# Reshaping a nanobody against a YlxR family protein

The surface this nanobody covers lies mainly on two helices of its target, a YlxR family protein from an unclassified Eggerthella. It combines exposed hydrophobic side chains near the end of the chain with acidic and polar neighbours. Every structure and binding effect described here is inferred by computation, not observed in an experiment.

Target sequence: MEKRTKQRTCIECRKACQKGELIRIVRTPDGQVEYDPSGKANGRGAYLCSLACLEKALQTHKLDKALRMKVNEEDNERIAQEVMSAVLD

Starting nanobody: QVQLQESGGGLVQAGGSLRLSCAASAANFRIFLMGWYRQAPGKERAAAAAASEGGYTYAADSVKGRFTISRDNAKNTVYLQMNSLKPEDTAVYYCAAFVLSRGIKRYWGQGTQVTVSS

Backbone model:
């Protein structure tokens, strides 16, 4: 019996990766942008295949289009801190 | 697949400075989050500082303003500049590398002792 994991496309490099291996950034229903380590938070999601792809996407504002909202530099800094903090714990 | 070698630890007087280095043997150093952890006697290992390839950094509240992490991606090396050292900074310092592209994979160095005398 084979078990298959769903795939998502990284918004930066456009490679398809298994969903559990991706970084998910979510626009929550109350309009905040957050890192979603569970993959299950409510809201519109964007996926990045690596920290490097996330950083490029933040710096080139690719999250704005993917999440259909303005993602400012304060948001970028907080998202990066959230992802790093989760990896470090 | 990834090997980390720390250097630069030692004995220093309170108020002094020390610079740690960590040389990494890795095929693709740029994909790693690089960090420094420390473990004081009787304490759990805890993150002190980290730096991503793109220039985002982390520092624990206890070391903010005193410790500065930097990395040289061309040399596959990460540095921890420790200033205004206190006796409570006494610990074994570990270089760590993290890959966040197929879940989290962690690699650790052997550790280097830092002792801050009063």
């Amino acid at each position: 019996m084979e078990k298959r994991t769903k795939q998502r496309t990284c918004i930066e490099c456009r490679k398809a990766c298994q969903k559990g291996e991706l970084i998910r950034i979510v626009r929550t229903p109350d309009g905040q942008v957050e890192y979603d380590p569970s993959g299950k938070a409510n809201g519109r999601g964007a996926y990045l295949c690596s920290l490097a792809c996330l950083e490029k996407a933040l710096q080139t504002h690719k999250l704005d289009k993917a999440l259909r909202m303005k993602v400012n530099e304060e948001d970028n800094e907080r998202i990066a801190q959230e992802v790093m903090s989760a990896v470090l714990d | 697949q990834v090997q980390l070698q720390e250097s630069g630890g030692g004995l220093v007087q309170a108020g002094g400075s020390l610079r740690l280095s960590c040389a990494a043997s890795a095929a693709n150093f740029r994909i790693f989050l690089m960090g420094w952890y420390r473990q004081a006697p009787g304490k759990e290992r805890a993150a002190a500082a980290a730096a991503s390839e793109g220039g985002y950094t982390y520092a624990a509240d206890s070391v903010k303003g005193r410790f500065t992490i930097s990395r040289d991606n061309a040399k596959n090396t990460v540095y921890l500049q420790m200033n205004s050292l206190k006796p409570e900074d006494t610990a074994v310092y570990y270089c760590a590398a993290f890959v966040l592209s197929r879940g989290i994979k962690r690699y650790w160095g052997q550790g280097t002792q830092v002792t801050v005398s009063s």

Positions are counted straight along each chain, without an antibody numbering scheme. Each round applies script-chosen changes to the binder and compares the result with the best design so far.

1. In the starting binder, A50 and Y58 of CDR2 both rest against the target's L88. Is changing A to S at position 50 and Y to P at position 58 bad news for binding? Yes, the prediction is far worse, and no reliable bound arrangement emerges. Serine adds polarity beside a leucine, while proline removes a ring and constrains the backbone, so either could be responsible.

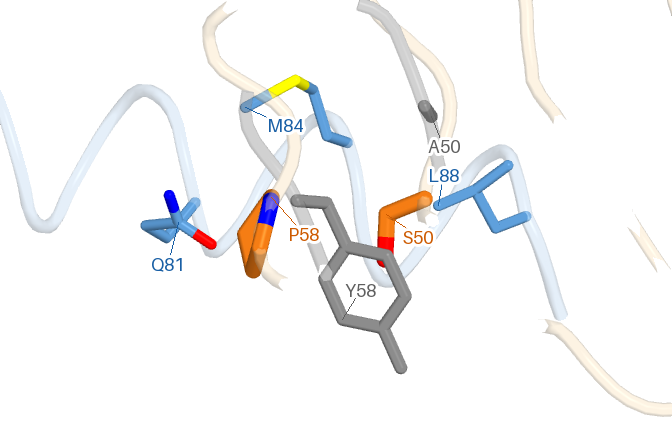
A50S and Y58P, overlaid on the earlier pose near target Q81, M84 and L88, with old side chains gray, new ones orange and target residues blue. Throughout, dashed lines are the polar contacts of just the one model drawn; some don't hold up in repeat predictions, and the text doesn't count them.

2. In CDR3, S101 grazes the target's C49 and S50, and R102 lies against its E21. Does S to N at position 101, with R to P at position 102, enhance binding? No, predicted binding is essentially unaltered. N101 settles against target C49 while P102 hardly reaches E21, suggesting that the arginine's contact is dispensable.

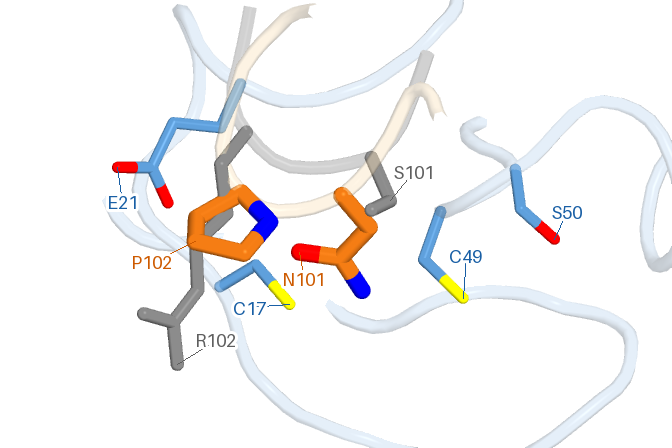
S101N and R102P beside target E21, C49 and S50.

3. The backbone of G54 in CDR2 hydrogen-bonds to target E55 and Q59, while L100 in CDR3 touches target I23 and V87. Would a colleague be right to expect poorer binding from G to M at position 54 and L to H at position 100? No, modelled binding is comparable. M54 keeps the bond to E55 and lies along target E55, K56 and Q59. H100 retains only I23, and binder R102 gains a salt bridge to target E21. Gains and losses may cancel.

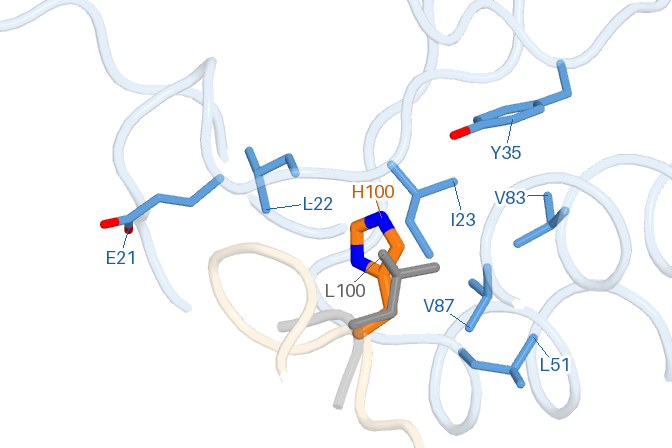
L100H among target I23, L51 and V87.

4. Y58 lays its ring on the target's L88. Is Y to A at position 58, on its own, bad news? Yes, predicted binding falls sharply, with no dependable pose. A methyl group is probably too small to cover this hydrophobic part of the helix.

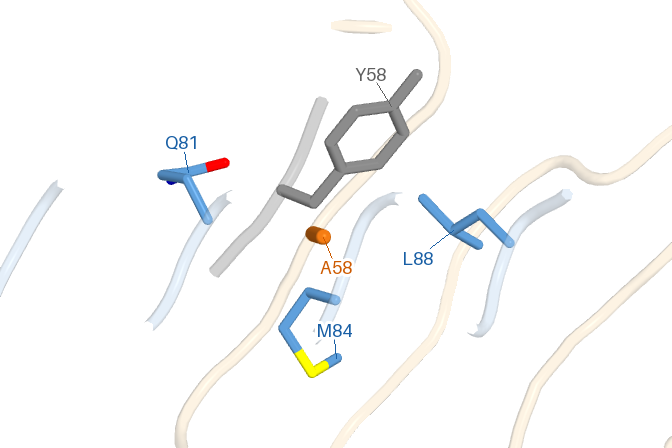
Y58A near target Q81, M84 and L88.

5. S52 in CDR2 hydrogen-bonds to target E55, and Y58 covers target L88. Does S to D at position 52, with Y to F at position 58, improve binding? No, it is predicted to reduce it, and the binder's placement becomes uncertain. Aspartate plausibly replaces a hydrogen-bond donor with a charge that repels E55, though the phenylalanine could also contribute.

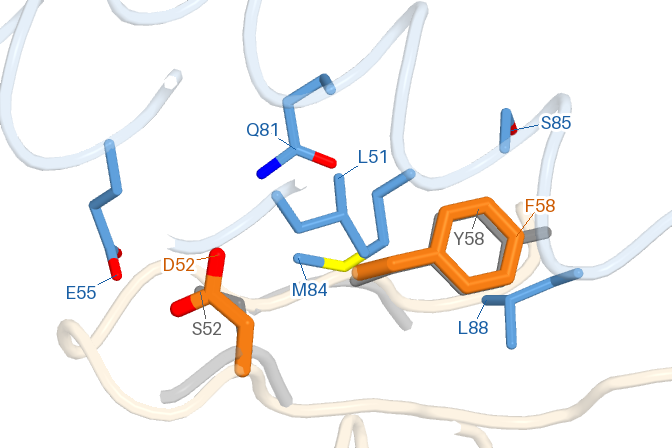
S52D and Y58F with target E55, M84 and L88.

6. Y58 meets target L88, while S101 only brushes target C49 and S50. Do Y to F at position 58 and S to R at position 101 weaken binding? No, the computed result is about level. F58 still covers L88, and R101 skims C49. The tyrosine hydroxyl seems unnecessary, which points suspicion at the aspartate in round 5.

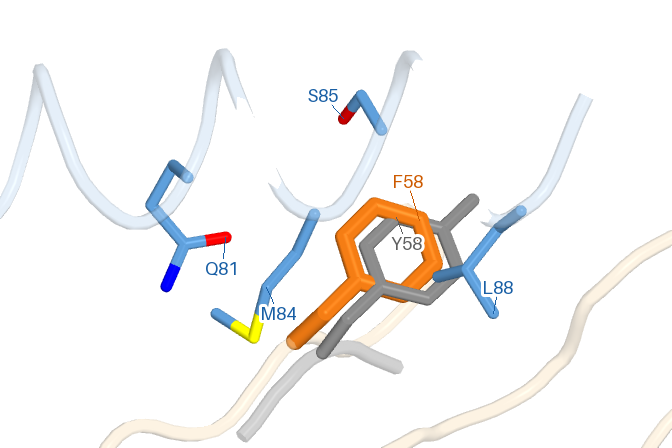
Y58F beside target M84, S85 and L88.

7. Y58 sits on target L88, and R102 on target E21. Is Y to V at position 58, with R to G at position 102, bad news? No, it is predicted to be good news, and this becomes the best design so far. V58 contacts target Q81 and M84, and binder S52 takes over from Y56 in touching M84. G102 has only glancing contacts. Valine may fit snugly where alanine is too small, but the two changes share the credit.

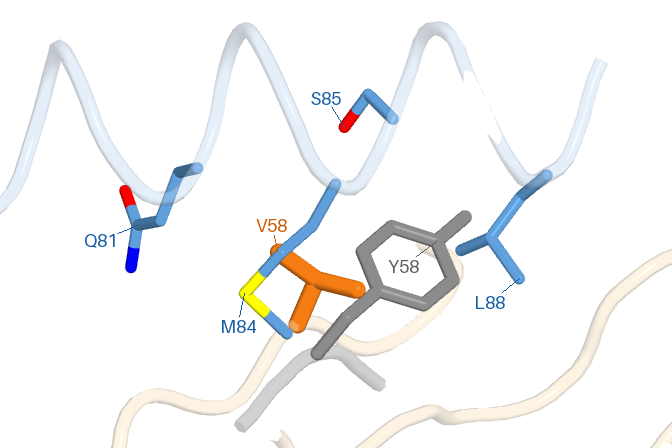
Y58V against target Q81, M84, S85 and L88.

8. S101 makes only slight contact with target C49 and S50. Does S to G at position 101 enhance binding? No, predicted binding is much weaker. G101 drifts toward target G20, E21 and L22, and binder L100 loses a backbone hydrogen bond with target L51. Binder L33 and Y56 also lose touch with target L88 and L58, respectively. A second consecutive glycine may leave CDR3 too flexible.

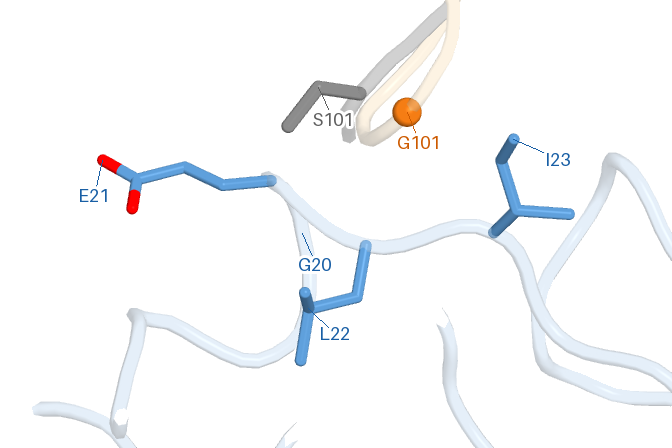
S101G near target G20, E21 and L22, with the old binder overlaid on the new pose.

9. Y56 in CDR2 spans target E55, L58, E77 and A80, while V58 meets target Q81 and M84. Is it true that Y to E at position 56 and V to F at position 58 give poorer binding? Yes, according to the model. F58 reaches M84 and L88, but E56 touches M84 while giving up L58 and E77. Since phenylalanine is tolerated in round 6, the likelier problem is swapping a broad ring for an acid between two target glutamates.

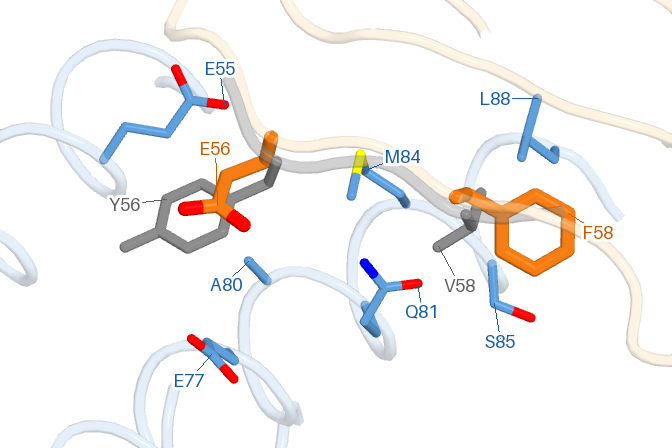
Y56E and V58F with target E55, E77, A80, M84 and L88.

10. E53 in CDR2 starts out close to the like-charged target E55, and S101 skims target C49 and S50. Are E to M at position 53 and S to E at position 101 bad news? No, predicted binding improves, and both changes carry forward. M53 hardly touches E55, while E101 rests on target S50. Reduced repulsion or the new contact could explain the gain.

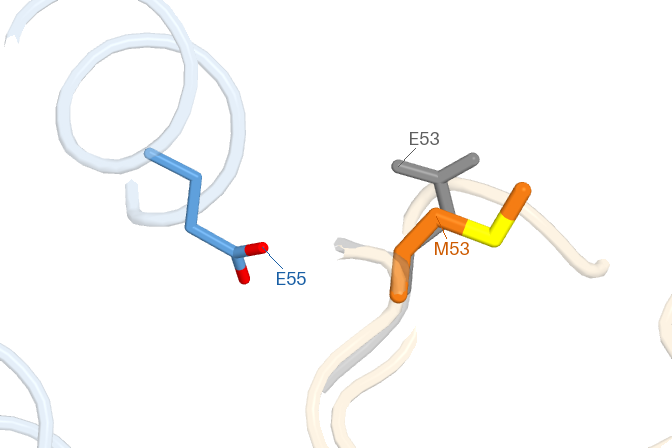
E53M beside target E55.

11. L33 in CDR1 nestles among target L51, M84, V87 and L88, while G102 lightly touches target E21 and C49. Does L to I at position 33, with G to H at position 102, strengthen binding? No, it is expected to weaken it. I33 loses L88, although H102 hydrogen-bonds to E21 and binder R106 to the backbone of V87. Isoleucine branches closer to the backbone and may fill this site less well.

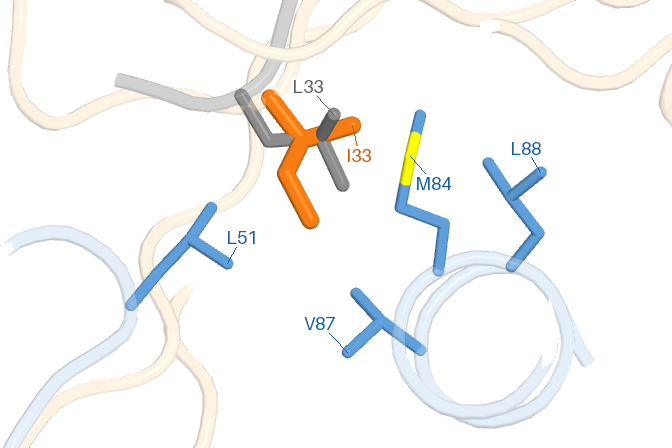
L33I among target L51, M84, V87 and L88.

12. A51 in CDR2 just reaches target M84, and the G54 backbone bonds to target E55. Would A to M at position 51 and G to L at position 54 make a poorer binder? No, predicted binding is similar. M51 remains marginal, while L54 keeps the bond and leans on target E55 and Q59. Binder Y56 gains a hydrogen bond to target E73. Extra bulk at this edge apparently adds little.

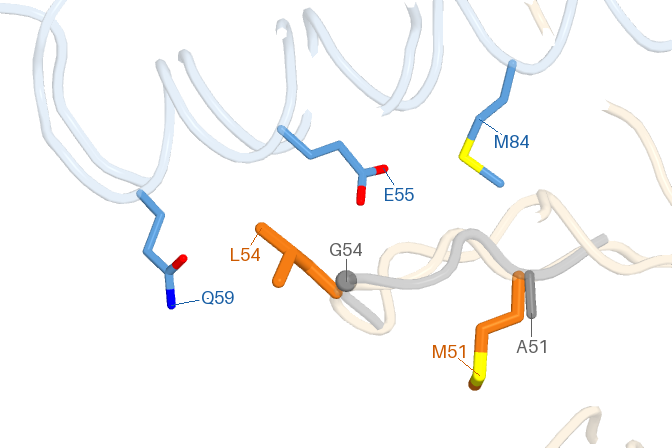
A51M and G54L near target E55, Q59 and M84.

13. M53 grazes target E55, and Y56 covers target E55, L58, E77 and A80. Is M to N at position 53, with Y to D at position 56, bad news? Yes, the predicted loss is large, and no trustworthy pose remains. As in round 9, an acid replaces the ring in acidic surroundings, making position 56 the main suspect.

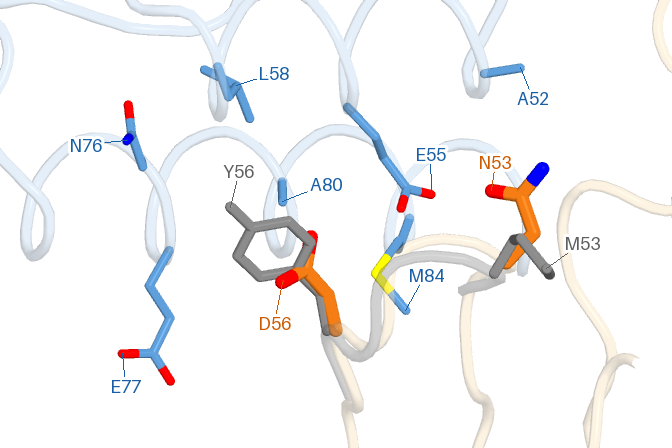
M53N and Y56D, overlaid on the earlier pose near target E55, L58, E77 and A80.

14. L100 touches target I23 and V87 and shares a backbone hydrogen bond with target L51. Does L to E at position 100 enhance binding? Yes, in the prediction, making this the best design so far. E100 merely brushes target S50, and E101 loses its contact there. However, binder F32 now meets target L51 and V87, and framework A47 regains target L88, lost in round 10. The benefit seems indirect, perhaps from better seating on the hydrophobic patch.

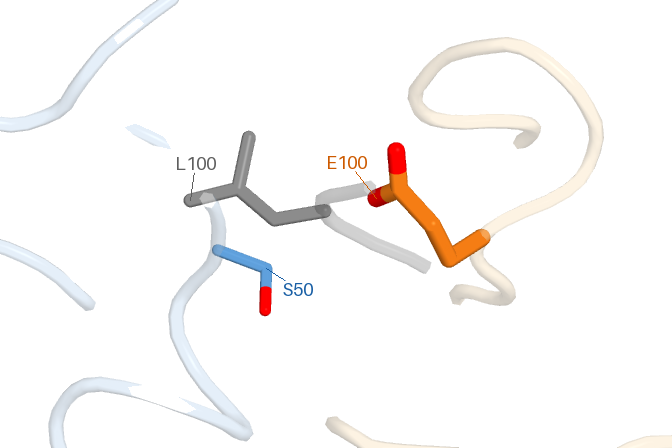
L100E near target S50, with the old binder overlaid on the new pose.

15. M53 has only a faint contact with target E55. Should we expect poorer binding from M to L at position 53? No, modelled binding is comparable. L53 is equally peripheral, which probably explains the tolerance, although binder L33 loses contact with target L51.

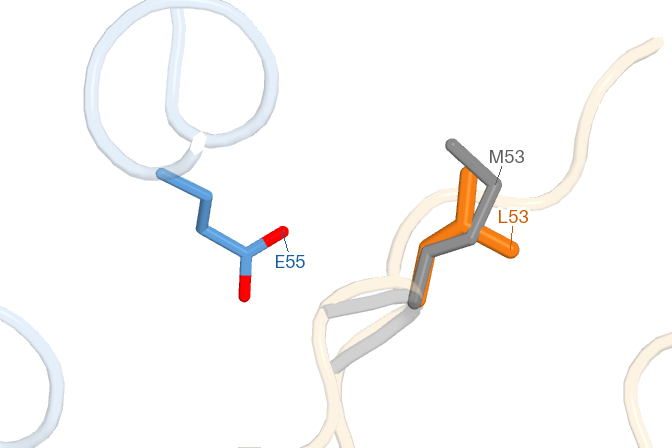
M53L next to target E55.

16. Neither R30 in CDR1 nor V99 in CDR3 touches the target consistently. Are R to P at position 30 and V to T at position 99 bad news? No, the prediction is neither good nor bad. Both replacements stay clear of the target, and binder L33 again slips off target L51 without evident cost.

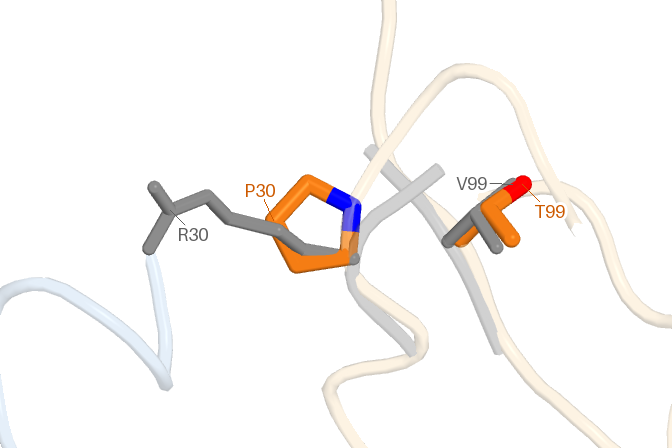
R30P and V99T, with no target residue close enough to draw.

17. M53 skims target E55, and I104 in CDR3 rests on target V87. Does M to L at position 53, with I to T at position 104, improve binding? No, computed binding is about the same. T104 and binder F32 both let go of V87, while binder Y56 picks up target M84. The isoleucine contact appears to be optional.

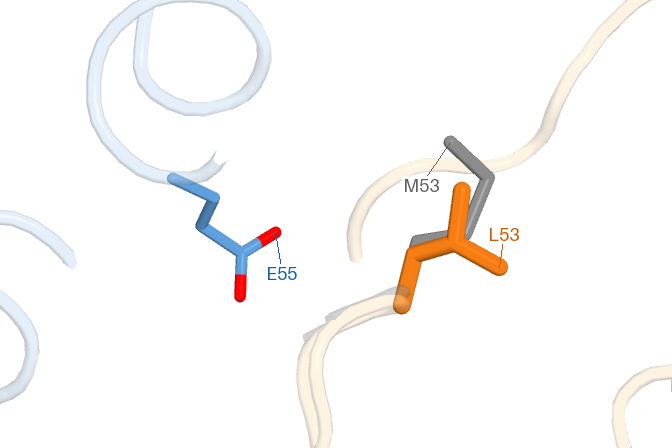
M53L beside target E55.

18. L33 contacts target L51, M84, V87 and L88. Is a colleague right to think that L to V at position 33 weakens binding? Yes, and the predicted drop is steep. V33 barely reaches L51 and M84, binder F32 loses L51 and V87, and binder R106 loses its hydrogen bond to the L88 backbone. New contacts from M53 and E100 do not compensate. Valine is probably too short and, like isoleucine, branches too early.

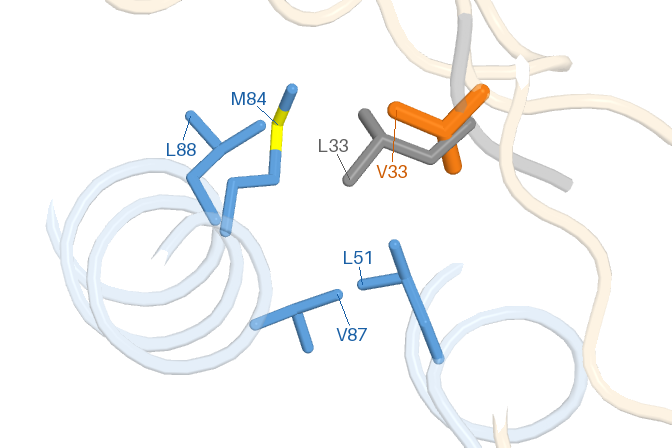
L33V facing target L51, M84, V87 and L88.

19. M53 brushes target E55, and V58 lies on target Q81 and M84. Is restoring the starting residues, M to E at position 53 and V to Y at position 58, bad news? No, predicted binding hardly moves. E53 stays peripheral, and Y58 covers target M84, S85 and L88. This cautions against crediting M53 or V58 alone for the earlier gains.

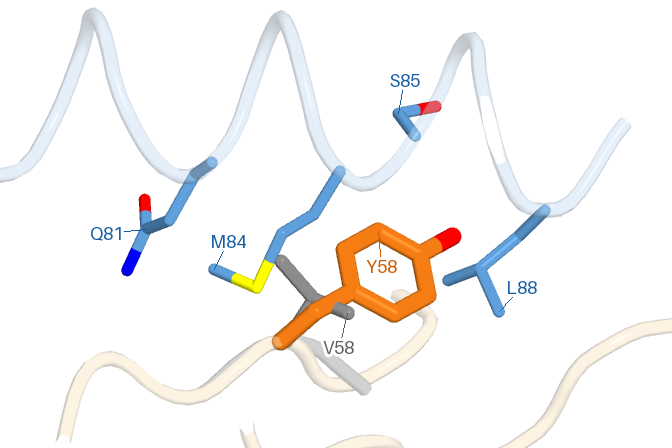
V58Y against target Q81, M84, S85 and L88.

The best design overall comes from round 14. It carries E to M at position 53, Y to V at 58, L to E at 100, S to E at 101 and R to G at 102. It is predicted to bind far better than the start, with a confidently modelled interface.

Final nanobody: QVQLQESGGGLVQAGGSLRLSCAASAANFRIFLMGWYRQAPGKERAAAAAASMGGYTVAADSVKGRFTISRDNAKNTVYLQMNSLKPEDTAVYYCAAFVEEGGIKRYWGQGTQVTVSS

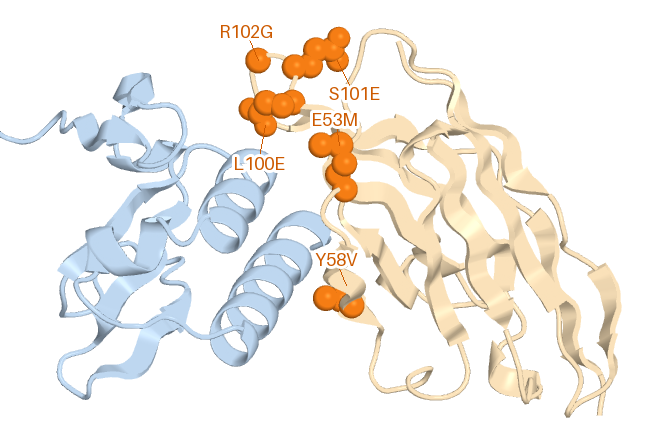
The final complex, with the target pale blue, the binder pale orange and side chains that differ from the start as orange spheres.

What does this target want? The predictions favor close hydrophobic cover of its L51, M84, V87 and L88. Binder L33 reaches all four, supported by F32, Y37, A47, A50 and F98, while Y37 and R106 hydrogen-bond to the target's L88 backbone. In CDR2, the favored pattern is a small hydrogen-bond donor at 52, tyrosine at 56, and valine or an aromatic ring at 58. In CDR3, glutamate at 100 beats leucine, apparently by letting other residues sit better, while 53 and 54 in CDR2 tolerate variety.

The predictions argue against valine at 33, alanine at 58 and glycine at 101 beside G102. With less certainty, because these changes come in pairs, they also disfavor isoleucine at 33, proline at 58, and acids at 52 or 56, close to the target's glutamates.